The target is an Lsr2 family protein from Actinomycetota.

Target sequence: MAQKVNIVLVDDIDGSEATETVTFGLDGTTYEIDLNDKNAAALRDVFSGYVGHARKVGAAPRRARRAAAASSGPSAKEIRDWARSNGHDVPDRGRVSAEVREAYDRAH

Starting minibinder: SNPREVRRLERFLADYNARHRREMAGLFDHIRRKRRRGLPVTEGDFGAVPDALFLHLVVVKAMEKAIARAAQ

Structure prediction before any mutation:
């Protein structure tokens, strides 16, 4: 006799039948919870308050990613230190000139 | 099973519960201080307490599920 297996998803809060699995992260760990429609809507309502104050991560615009990559390059201090070691007349602080920055990039 | 992951998650759960208890205790202390001073207690004094209680339960259940999975 053939037997049909039905998998019933159970709401982790109240033990009723769940309709979806919600995934969330907290402090670098991803969690899953199975929820019925009521509890899933309630959780999303709570999260909407926090999401409205948060910065979205991972789907950064292409221009923002390019800017972030540029900012991950050498600091102004590193360029100034290199420039002084290489005979350039630069101040101890403040903005690095385009000419000095270009010289740094050519050497690196 | 992954016993290191179980221990890590159990510590996170314990820390999470301890923070929640401190937050609730702080709220009740705040309310007690207002009452001693003759100040009215308003709906705003409870703030997001209902949402915090629901979120706490969701997070605890999700962490317990993750611990059970790591222990298999």
């Amino acid at each position: 006799m053939a037997q049909k297996v039905n998998i019933v998803l159970v709401d982790d809060i109240d033990g009723s039948e769940a309709t979806e699995t919600v995934t969330f992260g907290l402090d670098g760990t991803t969690y899953e919870i199975d929820l019925n429609d009521k509890n899933a809507a309630a959780l999303r309502d709570v999260f909407s308050g926090y999401v409205g104050h948060a910065r979205k991560v991972g789907a950064a615009p292409r221009r923002a990613r390019r800017a972030a990559a540029a900012s991950s390059g050498p600091s102004a201090k590193e360029i100034r230190d290199w420039a002084r070691s290489n005979g350039h007349d630069v101040p101890d602080r403040g903005r690095v000139s385009a000419e000095v920055r270009e010289a740094y990039d050519r050497a690196h | 099973s992954n016993p290191r992951e179980v221990r890590r998650l159990e510590r996170f759960l314990a820390d999470y519960n301890a923070r929640h208890r401190r937050e609730m205790a702080g709220l009740f202390d705040h309310i007690r201080r207002k009452r001693r001073r003759g100040l009215p207690v308003t709906e705003g004094d409870f703030g997001a307490v209902p949402d915090a209680l629901f979120l706490h339960l969701v997070v605890v259940k999700a962490m317990e599920k993750a611990i059970a999975r790591a222990a298999q």

Every structure here, and every gain, loss or tie in binding, is a computational estimate rather than a measurement.

The first design, F54Y with K61I, is predicted to be a far worse binder than the start. Originally, binder Phe54 rests against target Asn39, Ala42 and Leu43, and binder Lys61 against target Asp12 and Ile13. The variant cannot be placed reliably. Burying a hydroxyl or removing a positive charge beside an aspartate could each be responsible.

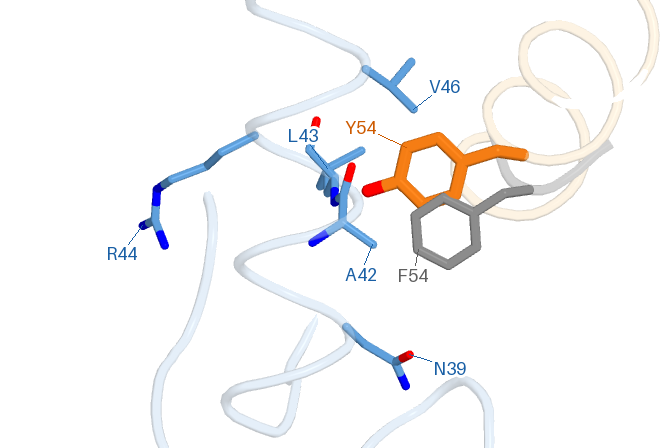
F54Y overlaid on the earlier pose, with the old side chain gray, the new one orange, and target Asn39, Ala42, Leu43, Arg44 and Val46 blue. These views use one predicted model apiece and draw its polar contacts as dashes; a bond that most other predictions lack is treated as absent in the text.

Relative to the start, R4A with D51R leaves the modelled association about the same. Binder position 4 has no lasting target contact either way. Arg51 keeps the aspartate's contact with target Val46 and adds a salt bridge and backbone hydrogen bond to target Asp45. These bring no clear benefit, perhaps because water competes for the same groups.

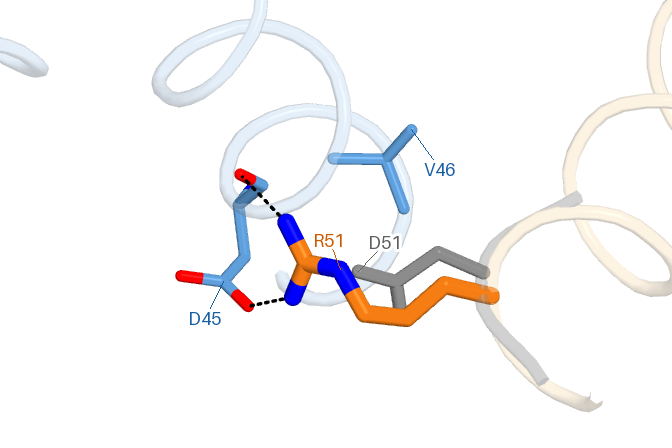
D51R beside target Asp45 and Val46.

R8Q with F54W makes the binder less sticky in the prediction. Binder Arg8's hydrogen bond to target Thr29 disappears, while Trp54 meets the same target residues as phenylalanine did, in a shifted pose. The cost could come from the lost bond, the bulkier ring or both.

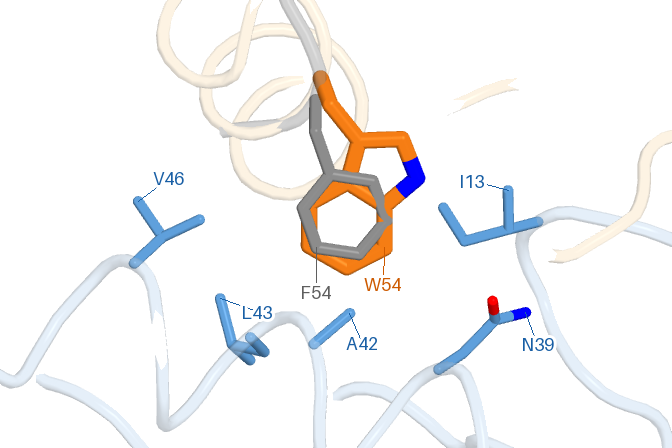
F54W with target Ile13, Asn39, Ala42, Leu43 and Val46.

Given L9V and A62V, the binder is expected to bind far worse. Binder Leu9 only grazes target Thr29 and Tyr31, whereas Ala62, on the binder's second helix, sits against target Phe24 and Tyr31. A branched valine may not fit beneath those rings, though there is no dependable structure to check.

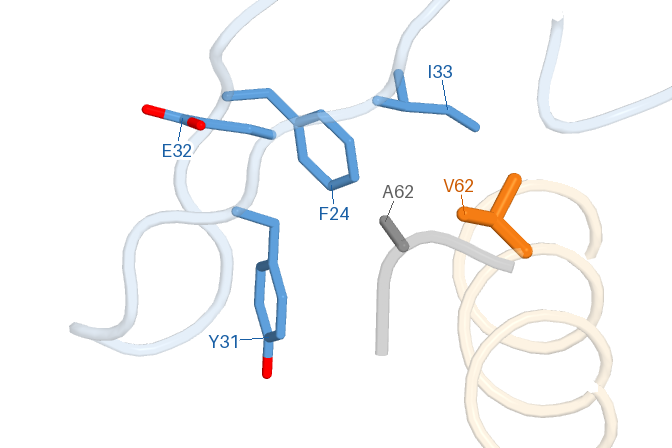
A62V overlaid on the earlier pose, near target Phe24, Tyr31, Glu32 and Ile33.

The L39K and M63I design is a better predicted binder than the start and becomes the current lead. Binder position 39 lies in a loop and holds no steady target contact, and position 63 leans on target Tyr31 as either methionine or isoleucine. The contacts don't explain the gain.

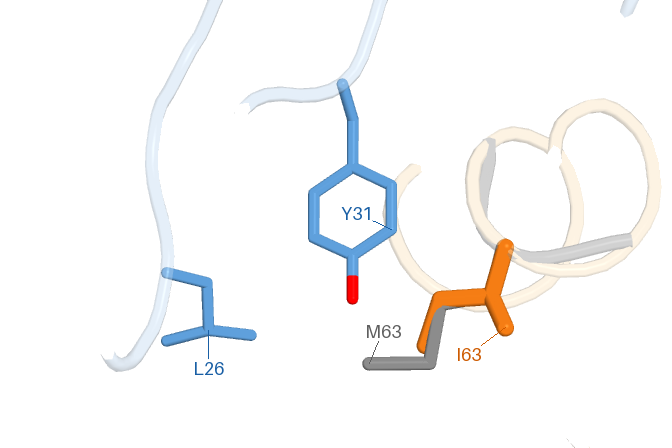
M63I beside target Leu26 and Tyr31.

Relative to the current lead, F12A with R35L strengthens the computed association, and both replacements carry forward. On the binder's first helix, Phe12 lies against target Leu26 and Asp27, while Ala12 merely brushes target Tyr31. Binder position 35 stays out of the interface. Binder Arg19 gains a salt bridge to target Asp27, so removing the ring may give it access, although neither replacement is tested alone.

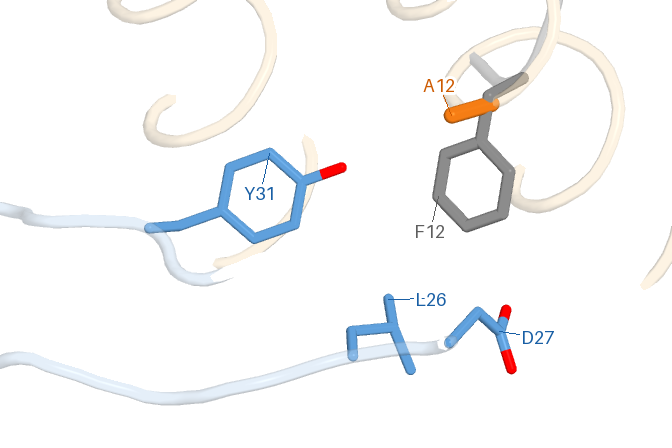
F12A with target Leu26, Asp27 and Tyr31.

R22A with I63M leaves predicted stickiness about level, so the current lead stands. Neither residue at binder position 22 engages the target, and the restored methionine covers target Tyr31 as isoleucine does. That suggests isoleucine is not essential here.

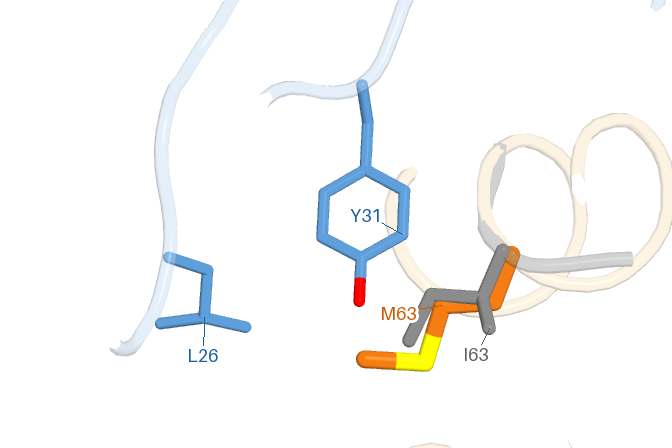
I63M near target Leu26 and Tyr31.

With I63P and R69Q, the binder is expected to bind far worse. In the current lead, Ile63 touches target Tyr31 and Arg69 forms a salt bridge with target Glu32. No trustworthy pose emerges for the variant. Proline lacks the backbone NH a helix needs and probably distorts the second helix, while glutamine gives up the charge.

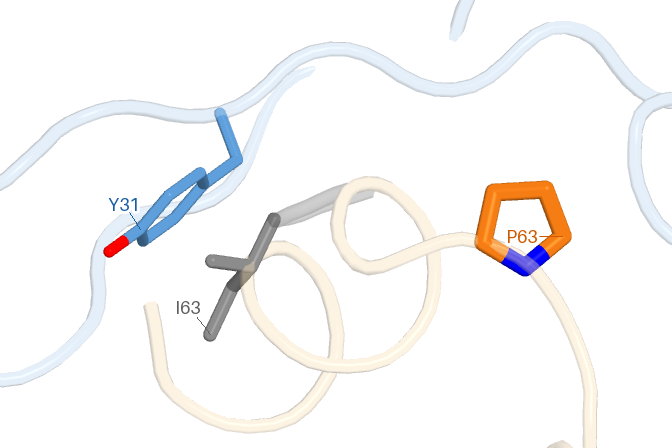
I63P overlaid on the earlier pose, beside target Tyr31.

The A14R and I63M design is modelled as about as good a binder as the current lead and is not kept. Binder position 14, on the first helix, has no stable target partner before or after. Target Tyr31 again appears content with either hydrophobic neighbour.

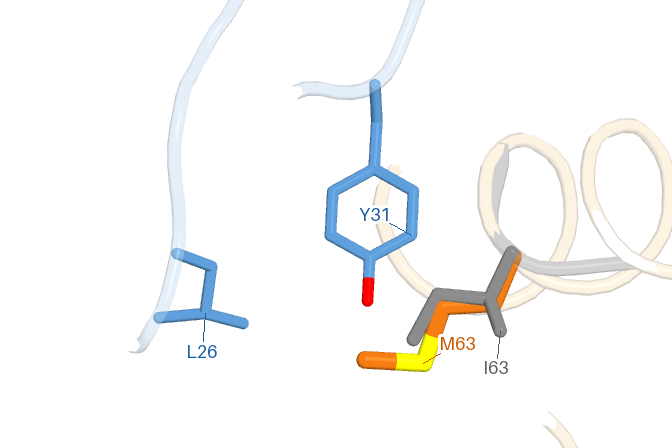
I63M with target Leu26 and Tyr31.

Y16F with F54M hardly alters the predicted association, so the current lead stays. Binder position 16 still contacts target Leu26 without its hydroxyl. Met54 keeps phenylalanine's partners and also reaches target Val46. Elsewhere, binder Val58 gains contact with target Phe24, while binder Leu55 loses target Phe47. A flexible hydrophobic chain seems an adequate substitute for the ring.

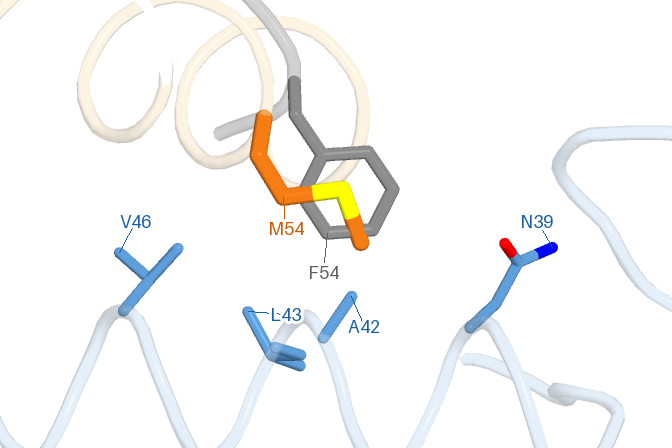
F54M among target Asn39, Ala42, Leu43 and Val46.

Together, A14R, F46Y and I63M make the binder stickier in the model, and this design becomes the current lead. Binder positions 14 and 46 make no steady target contact before or after, and Met63 stays on target Tyr31. Since A14R with I63M was neutral on the same background, adding F46Y appears to make the difference. The pose shifts, so the effect may be indirect, but the contacts reveal no mechanism.

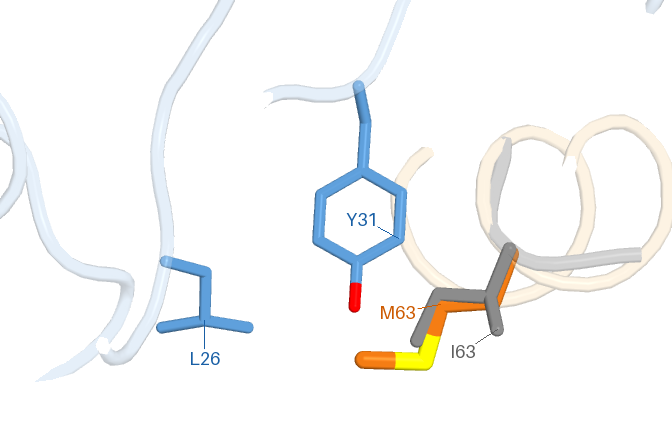
I63M next to target Leu26 and Tyr31.

If the binder receives L9K and L57S, it is predicted to bind far worse, and its placement becomes uncertain. Binder Leu9 sits at the fringe of target Thr29 and Tyr31, and Leu57 covers target Ile13. Small, polar serine is probably a poor partner for that isoleucine, and lysine may put a charge where the binder needs nonpolar packing.

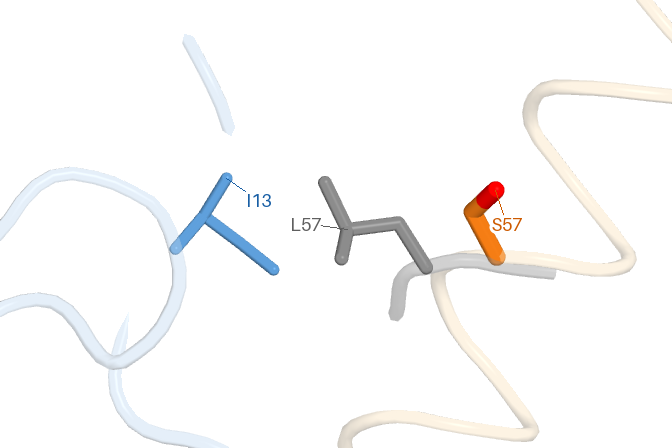
L57S overlaid on the earlier pose, beside target Ile13.

The F54I and K61Y design is computed to be a far worse binder than the current lead, where Phe54 meets target Asn39, Ala42 and Leu43, and Lys61 lies along target Ile13. The variant yields no reliable complex. Isoleucine's branching near the backbone may fit less well than phenylalanine or methionine, or tyrosine may crowd the target loop. Both designs that replace Lys61 also change Phe54, so the effects can't be separated.

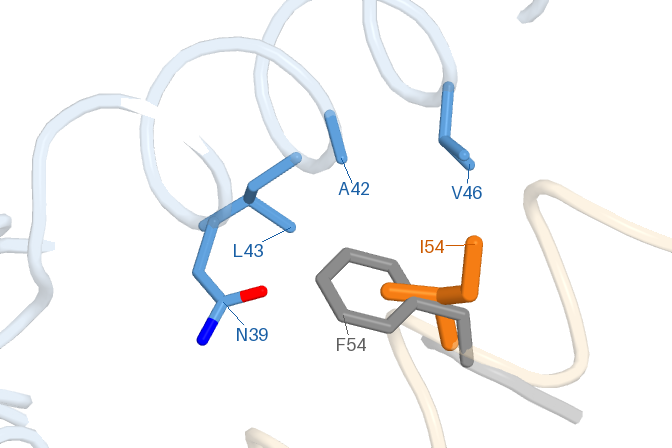
F54I overlaid on the earlier pose, with target Asn39, Ala42, Leu43 and Val46.

Against the current lead, R19Q with A66R leaves the modelled association roughly unchanged, and neither is retained. Binder position 19 loses its salt bridge to target Asp27. In a shifted pose, binder Arg66 keeps alanine's contact with target Tyr31 and adds a hydrogen bond to the backbone of target Thr30. The loss and gain may cancel, or both may be minor.

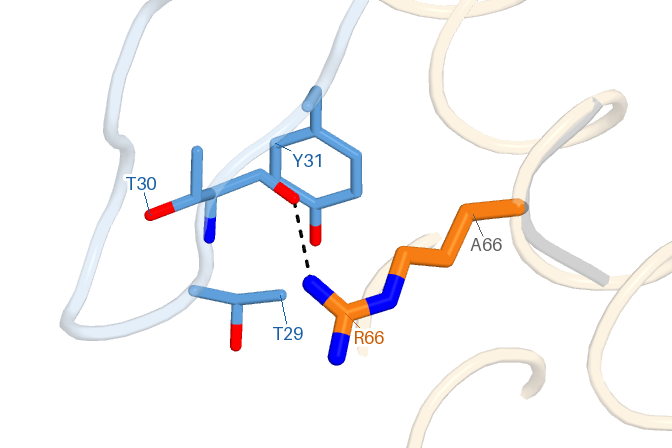
A66R beside target Thr29, Thr30 and Tyr31.

V6L with L27I renders the binder about as sticky as before in the prediction, and the current lead holds. Both are conservative replacements on the binder's first helix, with no persistent target contact before or after, which fits a tie even though the pose moves.

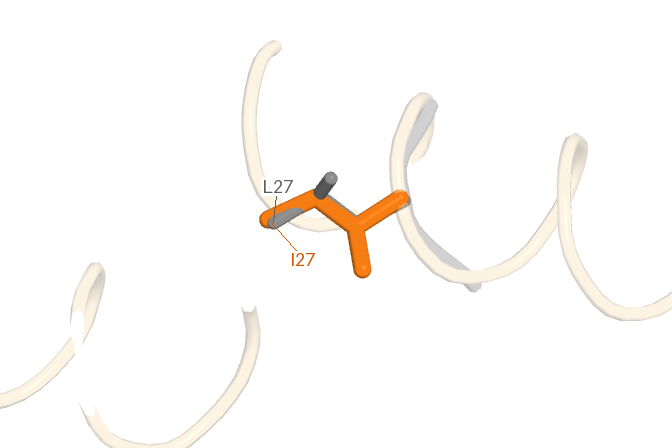
L27I with the old binder overlaid on the new pose and no target residue close enough to draw.

Given R8Q, A12Y and A62Q, the binder is expected to bind far worse, with no convincing docked arrangement. In the current lead, Arg8 hydrogen-bonds to target Thr29, Ala12 skims target Tyr31, and Ala62 nestles against target Phe24 and Tyr31. As with valine earlier, extra bulk at binder position 62 is a plausible culprit, but the accompanying replacements prevent a firm assignment.

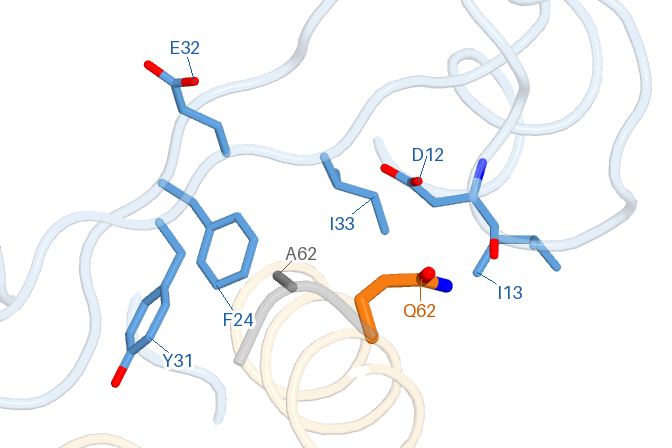
A62Q overlaid on the earlier pose, with target residues including Phe24, Tyr31 and Ile33.

The L55P and A66F design is a far worse predicted binder than the current lead. Binder Leu55 spans target Val46, Phe47 and Tyr50, while proline keeps only Val46. The pose shifts and binder Asp51 loses target Val46. Binder Phe66 adds target Thr29 to the existing Tyr31 contact, and binder Tyr46 reaches target Ile13. Lost hydrophobic packing and a proline in the helix probably outweigh those additions.

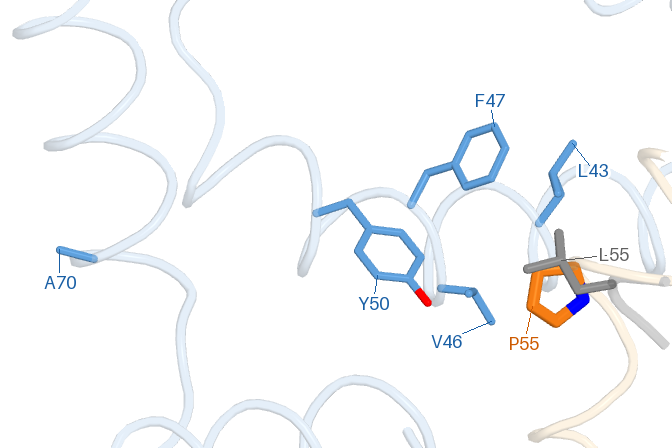
L55P with target Leu43, Val46, Phe47, Tyr50 and Ala70.

Relative to the current lead, E23L, D51N and K65Q weaken the computed association. Binder position 23 loses a faint contact with target Tyr50, while position 51 stays on target Val46. Binder Lys65's salt bridges to target Asp12 and Asp34 give way to a glutamine hydrogen bond with Asp12. As the pose shifts, binder Lys61 moves from target Ile13 to Asp12 and Ile33. The lost charge pairing is the likeliest cause, though it is not isolated.

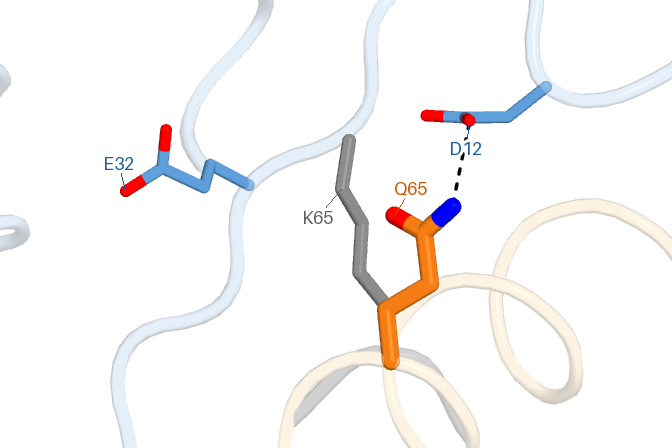
K65Q with the old binder overlaid on the new pose, near target Asp12 and Glu32.

The best design overall carries F12A, A14R, R35L, L39K and F46Y, with position 63 back at methionine. It is predicted to bind far better than the start, with a confidently modelled interface.

Its sequence is: SNPREVRRLERALRDYNARHRREMAGLFDHIRRKLRRGKPVTEGDYGAVPDALFLHLVVVKAMEKAIARAAQ

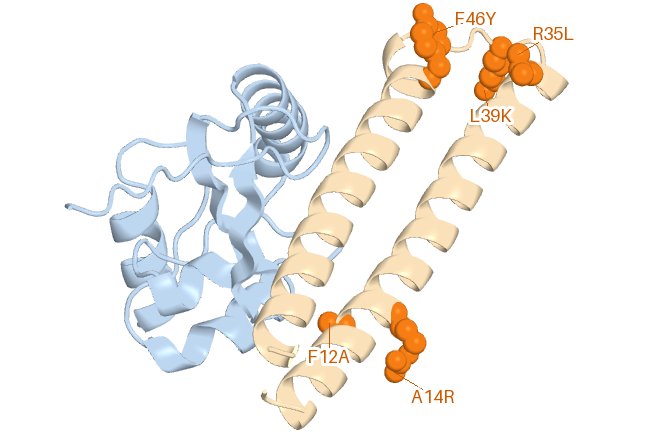
The final complex, with the target pale blue, the binder pale orange and side chains that differ from the start as orange spheres.

The predictions favor a binder whose second helix lays a hydrophobic face across the target. Binder Phe54 and Leu55 cover the target helix from Asn39 to Tyr50, Leu57 and Val58 meet target Ile13, and Val59, Ala62, Met63 and Ala66 cover target Phe24 and Tyr31. On the binder, position 54 appears to accept phenylalanine or methionine, position 63 accepts methionine or isoleucine, and position 62 seems best kept small.

Around that face, the favored design pairs binder Lys65 with target Asp12 and Asp34, Arg69 with target Glu32, and Arg8 with target Thr29, and keeps Lys61 along target Ile13. Binder Arg19's bridge to target Asp27 looks more negotiable, and extra polar contacts need not help.

The predictions argue against proline in the second helix, polar replacements for interface leucines, and neutralizing Lys65, although each warning comes from combined replacements. None of the retained replacements makes a firm target contact, so the modelled gains come from preserving the binding face and adjusting the residues around it.